User: The target is Glutaredoxin-1 from Rhizophagus.

Target sequence: MSQIKDRVEKLIQTNPVMMFSKSFCPYCKKAKATLKELNVEPGICELDEDSEGRAIQDYLKEKTSQNTVPNIFIKGQHVGGCDDLLAAKDNGSLSKMIAAL

Starting minibinder sequence: SVRERYAGLSREEQFAALAAMDLGPARRMARRAAEKDPELGRRFREAIDEVFAADNEDEMFEKIVPMAELLVRVRRLLN

The predicted pose of the binder on its target:
Amino acid sequence: MSQIKDRVEKLIQTNPVMMFSKSFCPYCKKAKATLKELNVEPGICELDEDSEGRAIQDYLKEKTSQNTVPNIFIKGQHVGGCDDLLAAKDNGSLSKMIAAL
Amino acid sequence: SVRERYAGLSREEQFAALAAMDLGPARRMARRAAEKDPELGRRFREAIDEVFAADNEDEMFEKIVPMAELLVRVRRLLN
């Protein structure tokens, strides 16, 4: 737990936009495309390809109450999943979040 | 039935159906359903989450059909 917590928190703190993902998930692919349209390169952790992926997912559930992917953080703040990212894009708040980057 | 049709689809067809689903409205439908039938709304919300919390692709595809069945029931309730 503490090694997983430290790893996850370091990823969130060191990547202005951080995305926990699974390579096969259609909404992870959509979230990546959305960020690319805005010229944002997120840090990406592919949980299905990571030996600690399940433990990371379990920690993220404890931290955020979200057990699903994508699981997205911007400037250390939990944004949510793909639907939350798209909602933020549509209402203009996503542009504000990334404008200070 | 929805279960029979989804079970007969190829993985590519199931992926396309899942990708075409609008997740925001689906989650709003689960909330609205819960106001009328708390158990059905909860089951649908959980079914959505199980698809996108799956550990691997095989598990994800196994969970699409049960989610689709609950969607039919939710649409009927809200109609």
């Amino acid at each position: 737990m503490s090694q997983i917590k430290d790893r996850v928190e370091k990823l969130i703190q060191t990547n202005p936009v951080m995305m926990f993902s699974k390579s096969f998930c259609p909404y992870c692919k959509k979230a990546k495309a959305t960020l690319k349209e805005l010229n944002v390169e997120p840090g990406i952790c592919e949980l299905d390809e990571d030996s600690e992926g399940r433990a990371i997912q379990d920690y993220l559930k404890e931290k955020t109450s979200q057990n699903t992917v994508p699981n997205i953080f911007i400037k250390g703040q939990h944004v949510g999943g793909c639907d939350d990212l798209l909602a933020a894009k549509d209402n203009g708040s996503l542009s504000k979040m990334i404008a200070a980057l | 039935s929805v279960r029979e049709r989804y079970a007969g689809l190829s993985r590519e067809e199931q992926f396309a159906a899942l990708a075409a689903m609008d997740l925001g409205p689906a989650r709003r439908m689960a909330r609205r359903a819960a106001e009328k039938d708390p158990e059905l709304g909860r089951r649908f919300r959980e079914a959505i989450d199980e698809v996108f919390a799956a550990d691997n692709e095989d598990e994800m595809f196994e969970k699409i059909v049960p989610m689709a069945e609950l969607l039919v029931r939710v649409r009927r309730l809200l109609n």

All structures and binding changes here are computed rather than measured, reflecting how a structure prediction model rates each variant's interface.

What does Leu23Tyr+Arg27Gln do to the binder?

Reply: This variant is predicted to bind more weakly than the starting design, which remains the reference. Neither has a reliable placement on the target, so contacts cannot explain the effect of these substitutions in helix 3.

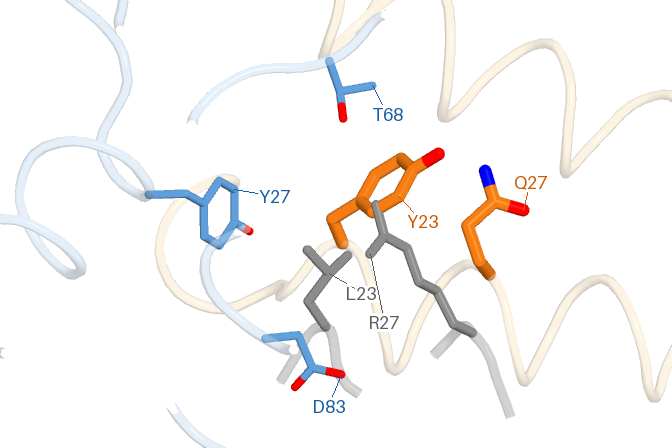
Leu23Tyr+Arg27Gln is shown with the old side chains in gray, the new ones in orange, and target Tyr27, Thr68 and Asp83 in blue. In every panel, a dashed line is a polar contact in that particular model; the discussion ignores those that don't recur across predictions.

User: What about Ala53His+Glu57Ile?

Reply: Computed binding goes down, and the reference stays. The binder gains a larger side chain in helix 4 and loses a negative charge in helix 5, but how either position meets the target is uncertain.

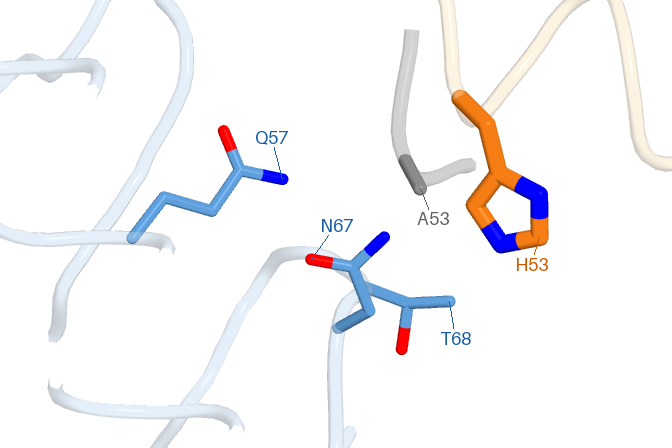
Ala53His is shown with target Gln57, Asn67 and Thr68.

User: How does Leu18Trp+Leu23Trp+Asn56Val fare?

Reply: It is predicted to bind more weakly and is set aside. Large aromatic rings in helices 2 and 3, together with a nonpolar loop residue, still leave the binder without a well-defined way of docking.

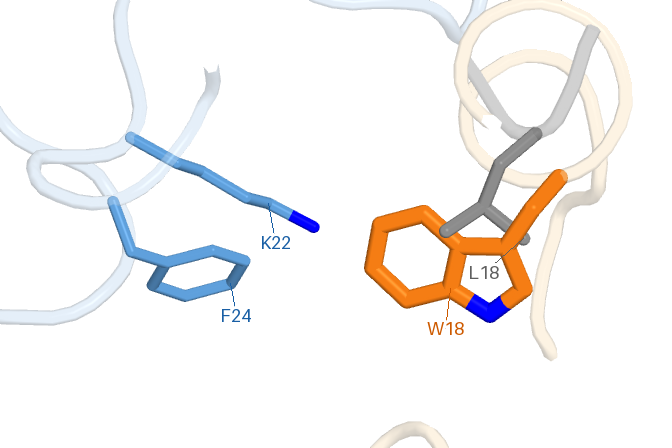
Leu18Trp appears with target Lys22 and Phe24, with the old binder overlaid on the new pose.

User: And Leu18Val+Arg27Lys+Asn56Val?

Reply: Computed binding goes down relative to the starting design, which is still the reference. This variant shortens binder residue 18, keeps a positive charge at 27 and repeats the loop substitution. Its placement is too uncertain to suggest a cause.

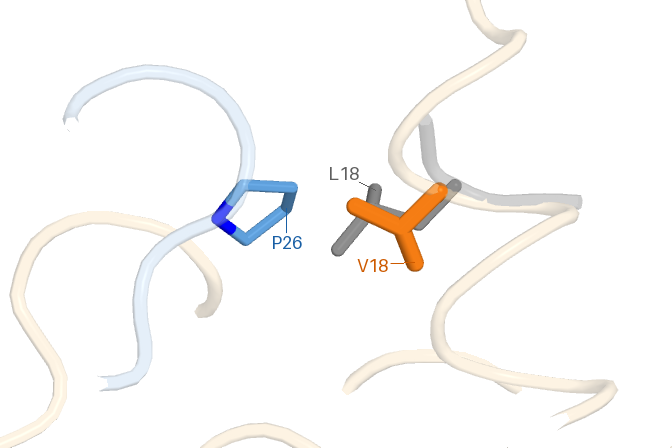
Leu18Val is shown beside target Pro26.

User: What happens with Leu18Phe+Phe52Leu+Arg75Glu?

Reply: The variant is predicted to bind far more tightly and becomes the reference. Where earlier contacts were unresolved, there is now a defined interface. In helix 2, binder Phe18 rests against target Pro26 and Tyr27 and makes a backbone hydrogen bond to that tyrosine. In helix 4, binder Leu52 packs against target Tyr27 and Thr68, while its backbone hydrogen-bonds to the backbone of target Val69. Binder Glu75, in helix 5, has no consistent partner on the target.

An aromatic ring and a leucine plausibly suit the nonpolar faces of the target's proline and tyrosine. Because the substitutions arrive together, however, none can take the credit alone.

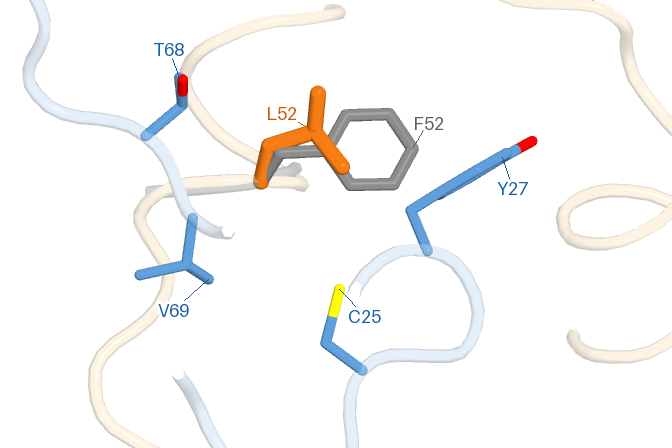
Phe52Leu is shown among target Cys25, Tyr27, Thr68 and Val69.

User: With those carried forward, what does Arg27Asn do?

Reply: Computed binding goes down sharply, so the arginine stays. In the reference, binder Arg27 reaches from helix 3 to form a salt bridge with target Asp83. Asparagine still hydrogen-bonds to that aspartate, but it is shorter and uncharged. New packing between binder Met60 and target Pro26 does not compensate, which suggests that arginine's charge, reach or both matter here.

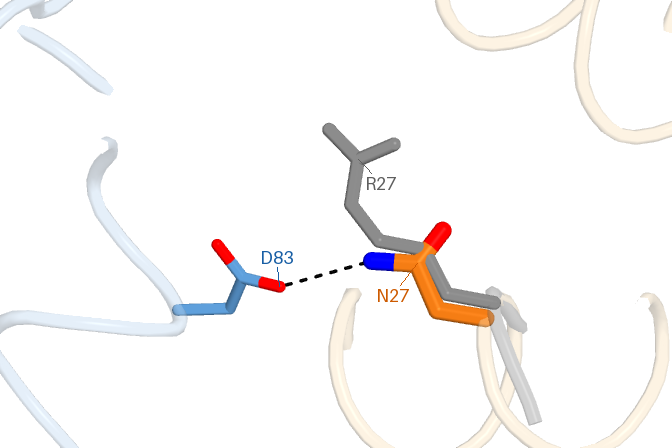
Arg27Asn is shown with target Asp83.

User: What is the effect of Ala68Phe?

Reply: Computed binding goes up, and Phe68 joins the reference. Neither alanine nor phenylalanine at this helix 5 position touches the target consistently, so the contacts do not explain the gain. An effect on the binder's own packing is possible, but that is conjecture.

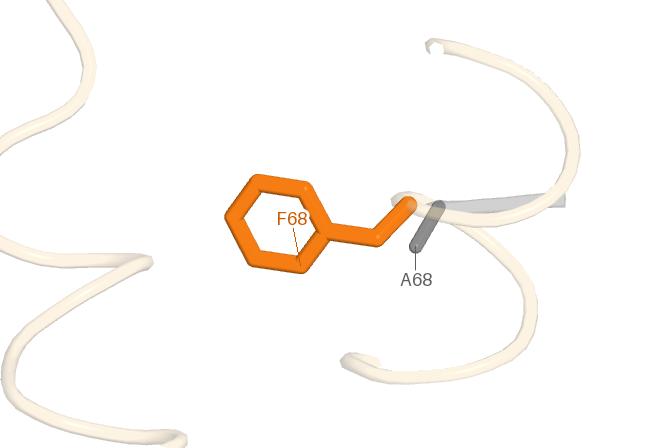
Ala68Phe is shown with no target residue near enough to draw.

User: How about Phe18Met+Leu23Ile+Gly24Ala?

Reply: This combination is predicted to bind more weakly and is not kept. Binder Met18 retains phenylalanine's packing against target Pro26 and Tyr27, along with the backbone hydrogen bond. Binder Ile23, like leucine, lies against target Tyr27 and Asp83, and binder residue 24 only grazes that aspartate as either glycine or alanine. Binder Asp22 even gains a salt bridge to target Lys30.

These contacts give no clear reason for the decline. Losing a flat ring or moving a side-chain branch may worsen the fit even when the partners stay the same.

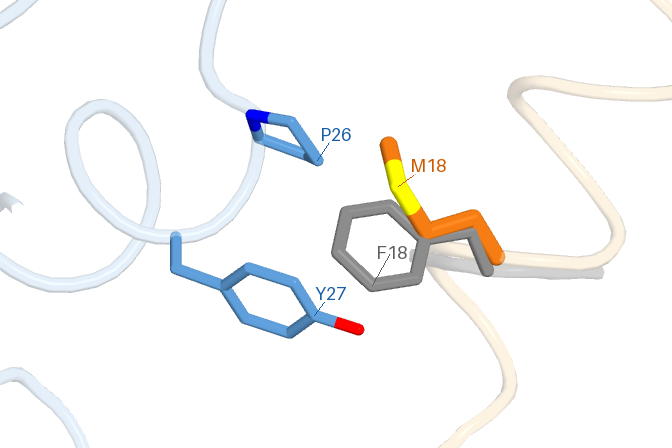
Phe18Met is shown beside target Pro26 and Tyr27.

User: What does Ala19Arg+Leu23Phe+Glu57Gly give?

Reply: Computed binding falls steeply, leaving the reference unchanged. In the reference, binder Ala19 touches target Pro26, binder Leu23 meets target Tyr27 and Asp83, and binder Glu57 lies against target Phe24. The variant no longer docks in a dependable way. Larger side chains at 19 and 23 could crowd the interface, while glycine removes a packing side chain and could loosen helix 5, but these effects cannot be separated.

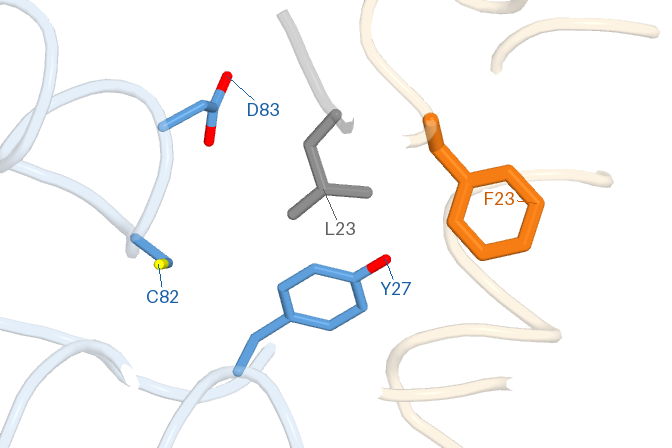
Leu23Phe appears with target Tyr27, Cys82 and Asp83, with the variant overlaid on the earlier design's pose.

User: And Ala53Val alone?

Reply: It is predicted to bind much more weakly, so alanine is retained. Binder Ala53, in helix 4, packs against target Asn67 and makes backbone hydrogen bonds to target Lys22 and Gln57. Valine keeps the Asn67 and Lys22 contacts and adds one with target Thr68, but loses the bond to Gln57. Its branched side chain may be awkward where the helix backbone comes so close to the target.

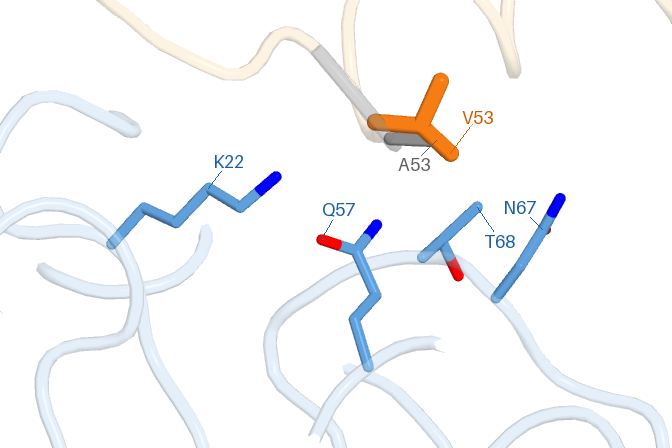
Ala53Val is shown with target Lys22, Gln57, Asn67 and Thr68.

User: What comes of Phe15Trp+Pro25Arg?

Reply: This variant is predicted to bind more tightly, and both substitutions enter the reference. Binder Phe15, in helix 2, packs against target Pro26. Tryptophan keeps that contact, extends to target Lys29 and hydrogen-bonds to the backbone of target Phe24. Its larger ring carries an NH donor that phenylalanine lacks, which could explain the gain.

Binder position 25 makes no lasting target contact before or after, though replacing proline could affect helix 3. Neither substitution is tested alone.

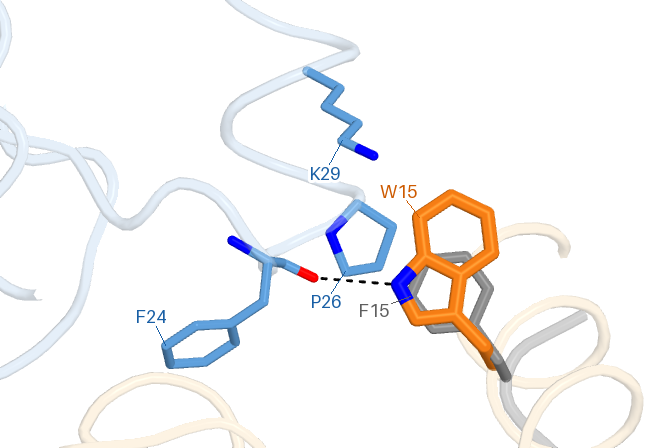
Phe15Trp is shown with target Phe24, Pro26 and Lys29.

User: How does Leu52Ile compare with that reference?

Reply: Computed binding goes down a long way, and leucine stays. Binder Leu52 packs against target Tyr27 and Thr68 and pairs its backbone with that of target Val69, whereas the isoleucine variant cannot be placed reliably. The two residues are alike in size and hydrophobicity, so shape is the likely issue: isoleucine branches closer to the backbone.

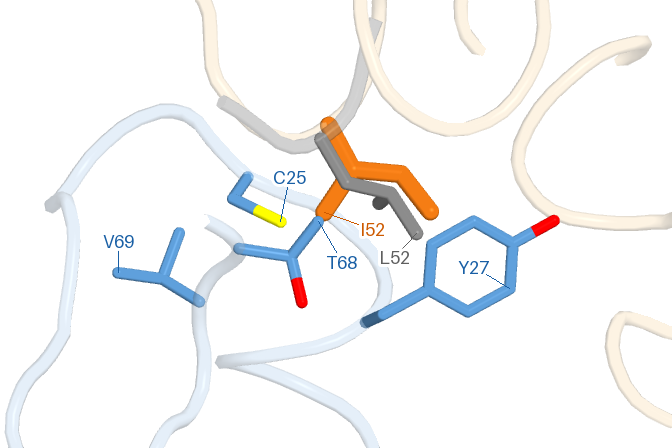
Leu52Ile is shown with target Cys25, Tyr27, Thr68 and Val69.

User: What does Ala53Val do now that the binder carries Trp15 and Arg25?

Reply: It is again predicted to bind more weakly, though by less than before, and is not adopted. This time valine preserves the backbone hydrogen bonds to both target Lys22 and Gln57, keeps the packing on target Asn67 and adds target Thr68. A lost bond to Gln57 therefore cannot explain both results. Valine's bulk or its lower preference for helices would fit both.

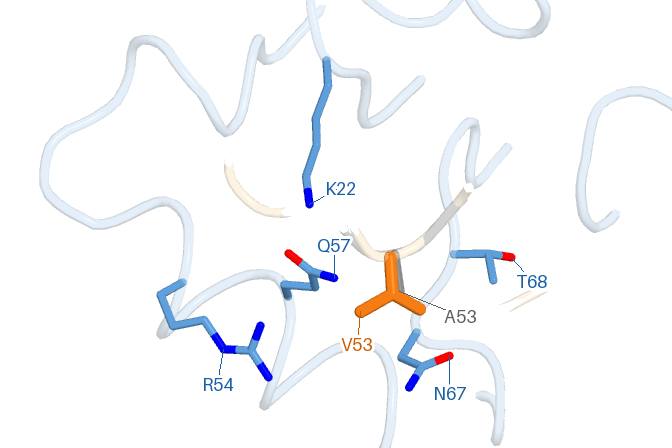
Ala53Val is shown amid target Lys22, Arg54, Gln57, Asn67 and Thr68.

User: What about Leu52Ser?

Reply: There is a large drop in computed binding, so the reference keeps Leu52. Serine maintains the backbone hydrogen bond with target Val69 and still touches target Thr68, which binder Ala53 now meets too. What disappears is the packing against target Tyr27. The backbone bond seems insufficient without a nonpolar side chain long enough to cover that ring.

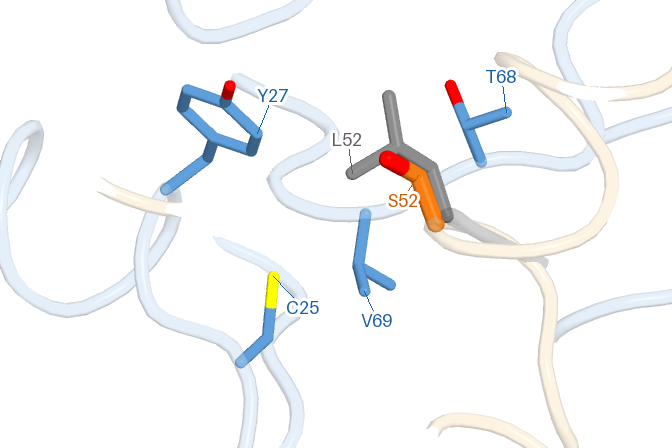
Leu52Ser is shown with target Cys25, Tyr27, Thr68 and Val69.

User: How does Phe18Arg+Leu23Ile+Ala53Gly turn out?

Reply: The variant is predicted to bind far more weakly and is discarded. In the reference, binder Phe18 and Leu23 both lie against target Tyr27, and binder Ala53 engages target Lys22, Gln57 and Asn67. After the substitutions, the binder's position is too uncertain to assign contacts. A charge beside the target's rings and a flexible glycine in helix 4 are both plausible costs, but no single substitution can be blamed.

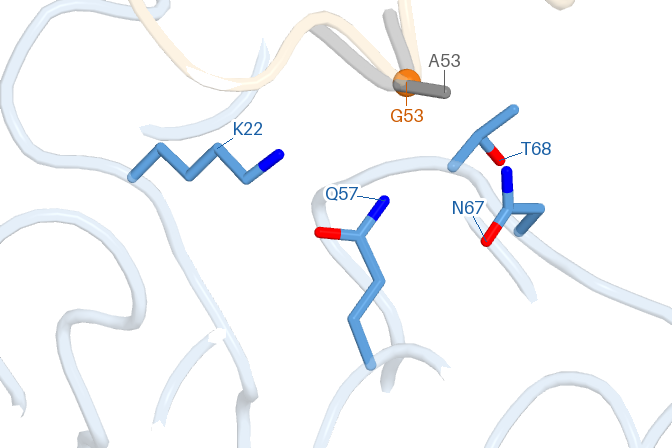
Ala53Gly is shown with target Lys22, Gln57, Asn67 and Thr68.

User: What does Phe18Tyr change?

Reply: Computed binding is about the same, and Phe18 stays in the reference. Tyrosine reproduces the packing against target Pro26 and Tyr27 and the backbone hydrogen bond to the latter, while binder Ala53 picks up a contact with target Thr68. The shared aromatic ring appears to do the work, with the hydroxyl tolerated but adding no evident benefit.

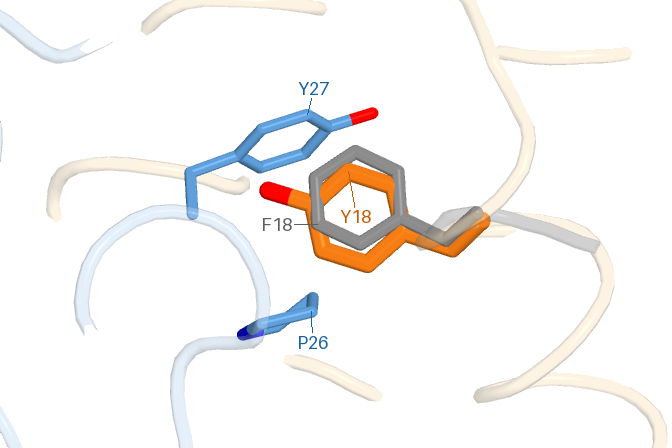
Phe18Tyr is shown beside target Pro26 and Tyr27.

User: And Phe61Lys?

Reply: Predicted binding is essentially unchanged, so the reference stands. Neither side chain at this helix 5 position stays in contact with the target, which may be why such different chemistry is tolerated. Elsewhere, binder Met60 gains packing against target Cys25, while binder Trp15 loses its hydrogen bond to target Phe24 and its contact with target Lys29. Those shifts may offset each other, or the tryptophan's extra contacts may not be essential.

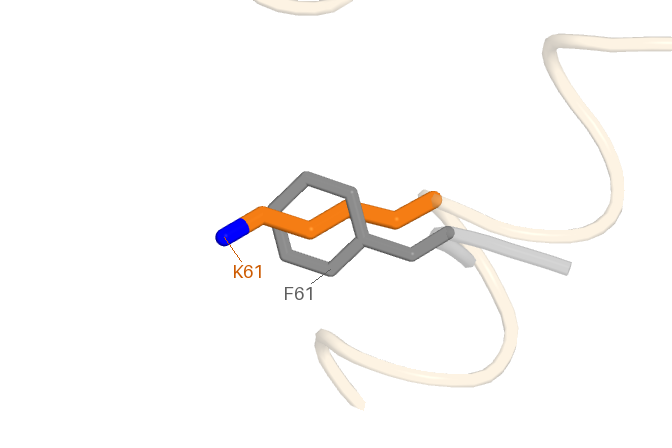
Phe61Lys is shown with no target residue close enough to include.

User: Which design is best overall, and what does this target want from a binder?

Reply: The best is the current reference, carrying Phe15Trp+Leu18Phe+Pro25Arg+Phe52Leu+Ala68Phe+Arg75Glu. It is predicted to bind far more tightly than the starting design, with a confidently modelled interface.

Final sequence: SVRERYAGLSREEQWAAFAAMDLGRARRMARRAAEKDPELGRRFREAIDEVLAADNEDEMFEKIVPMFELLVRVERLLN

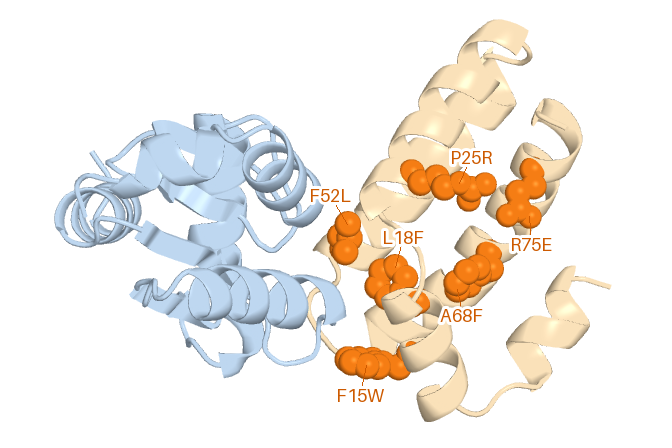
The whole final complex is shown with the target in pale blue, the binder in pale orange, and side chains that differ from the start as orange spheres.

The predictions favor well-fitted nonpolar packing around target Pro26 and Tyr27. The binder supplies it with Trp15, an aromatic ring at 18 (phenylalanine or tyrosine), Ala19, Leu23 and Leu52. The evidence is most direct for position 52, where isoleucine and serine each carry a large predicted cost. The preferences at 15, 19 and 23 are less certain because those positions change only in combinations.

Around that patch, the predictions favor a long, positive side chain at binder position 27 facing target Asp83, and a small alanine at 53. The backbone of binder residues 52 to 54 hydrogen-bonds to target Val69, Gln57 and Lys22. Binder Asp55 also forms a salt bridge with target Arg54, and binder Glu57 and Met60 lie against target Phe24, although no variant isolates their roles. Away from the interface, binder Phe68 is favored for reasons the contacts do not reveal.

The predictions argue against branching next to the backbone at binder positions 52 and 53, a small polar residue at 52, and a short neutral replacement for Arg27. An added contact does not by itself raise computed binding, and matching the target's shape and charge appears to count for more.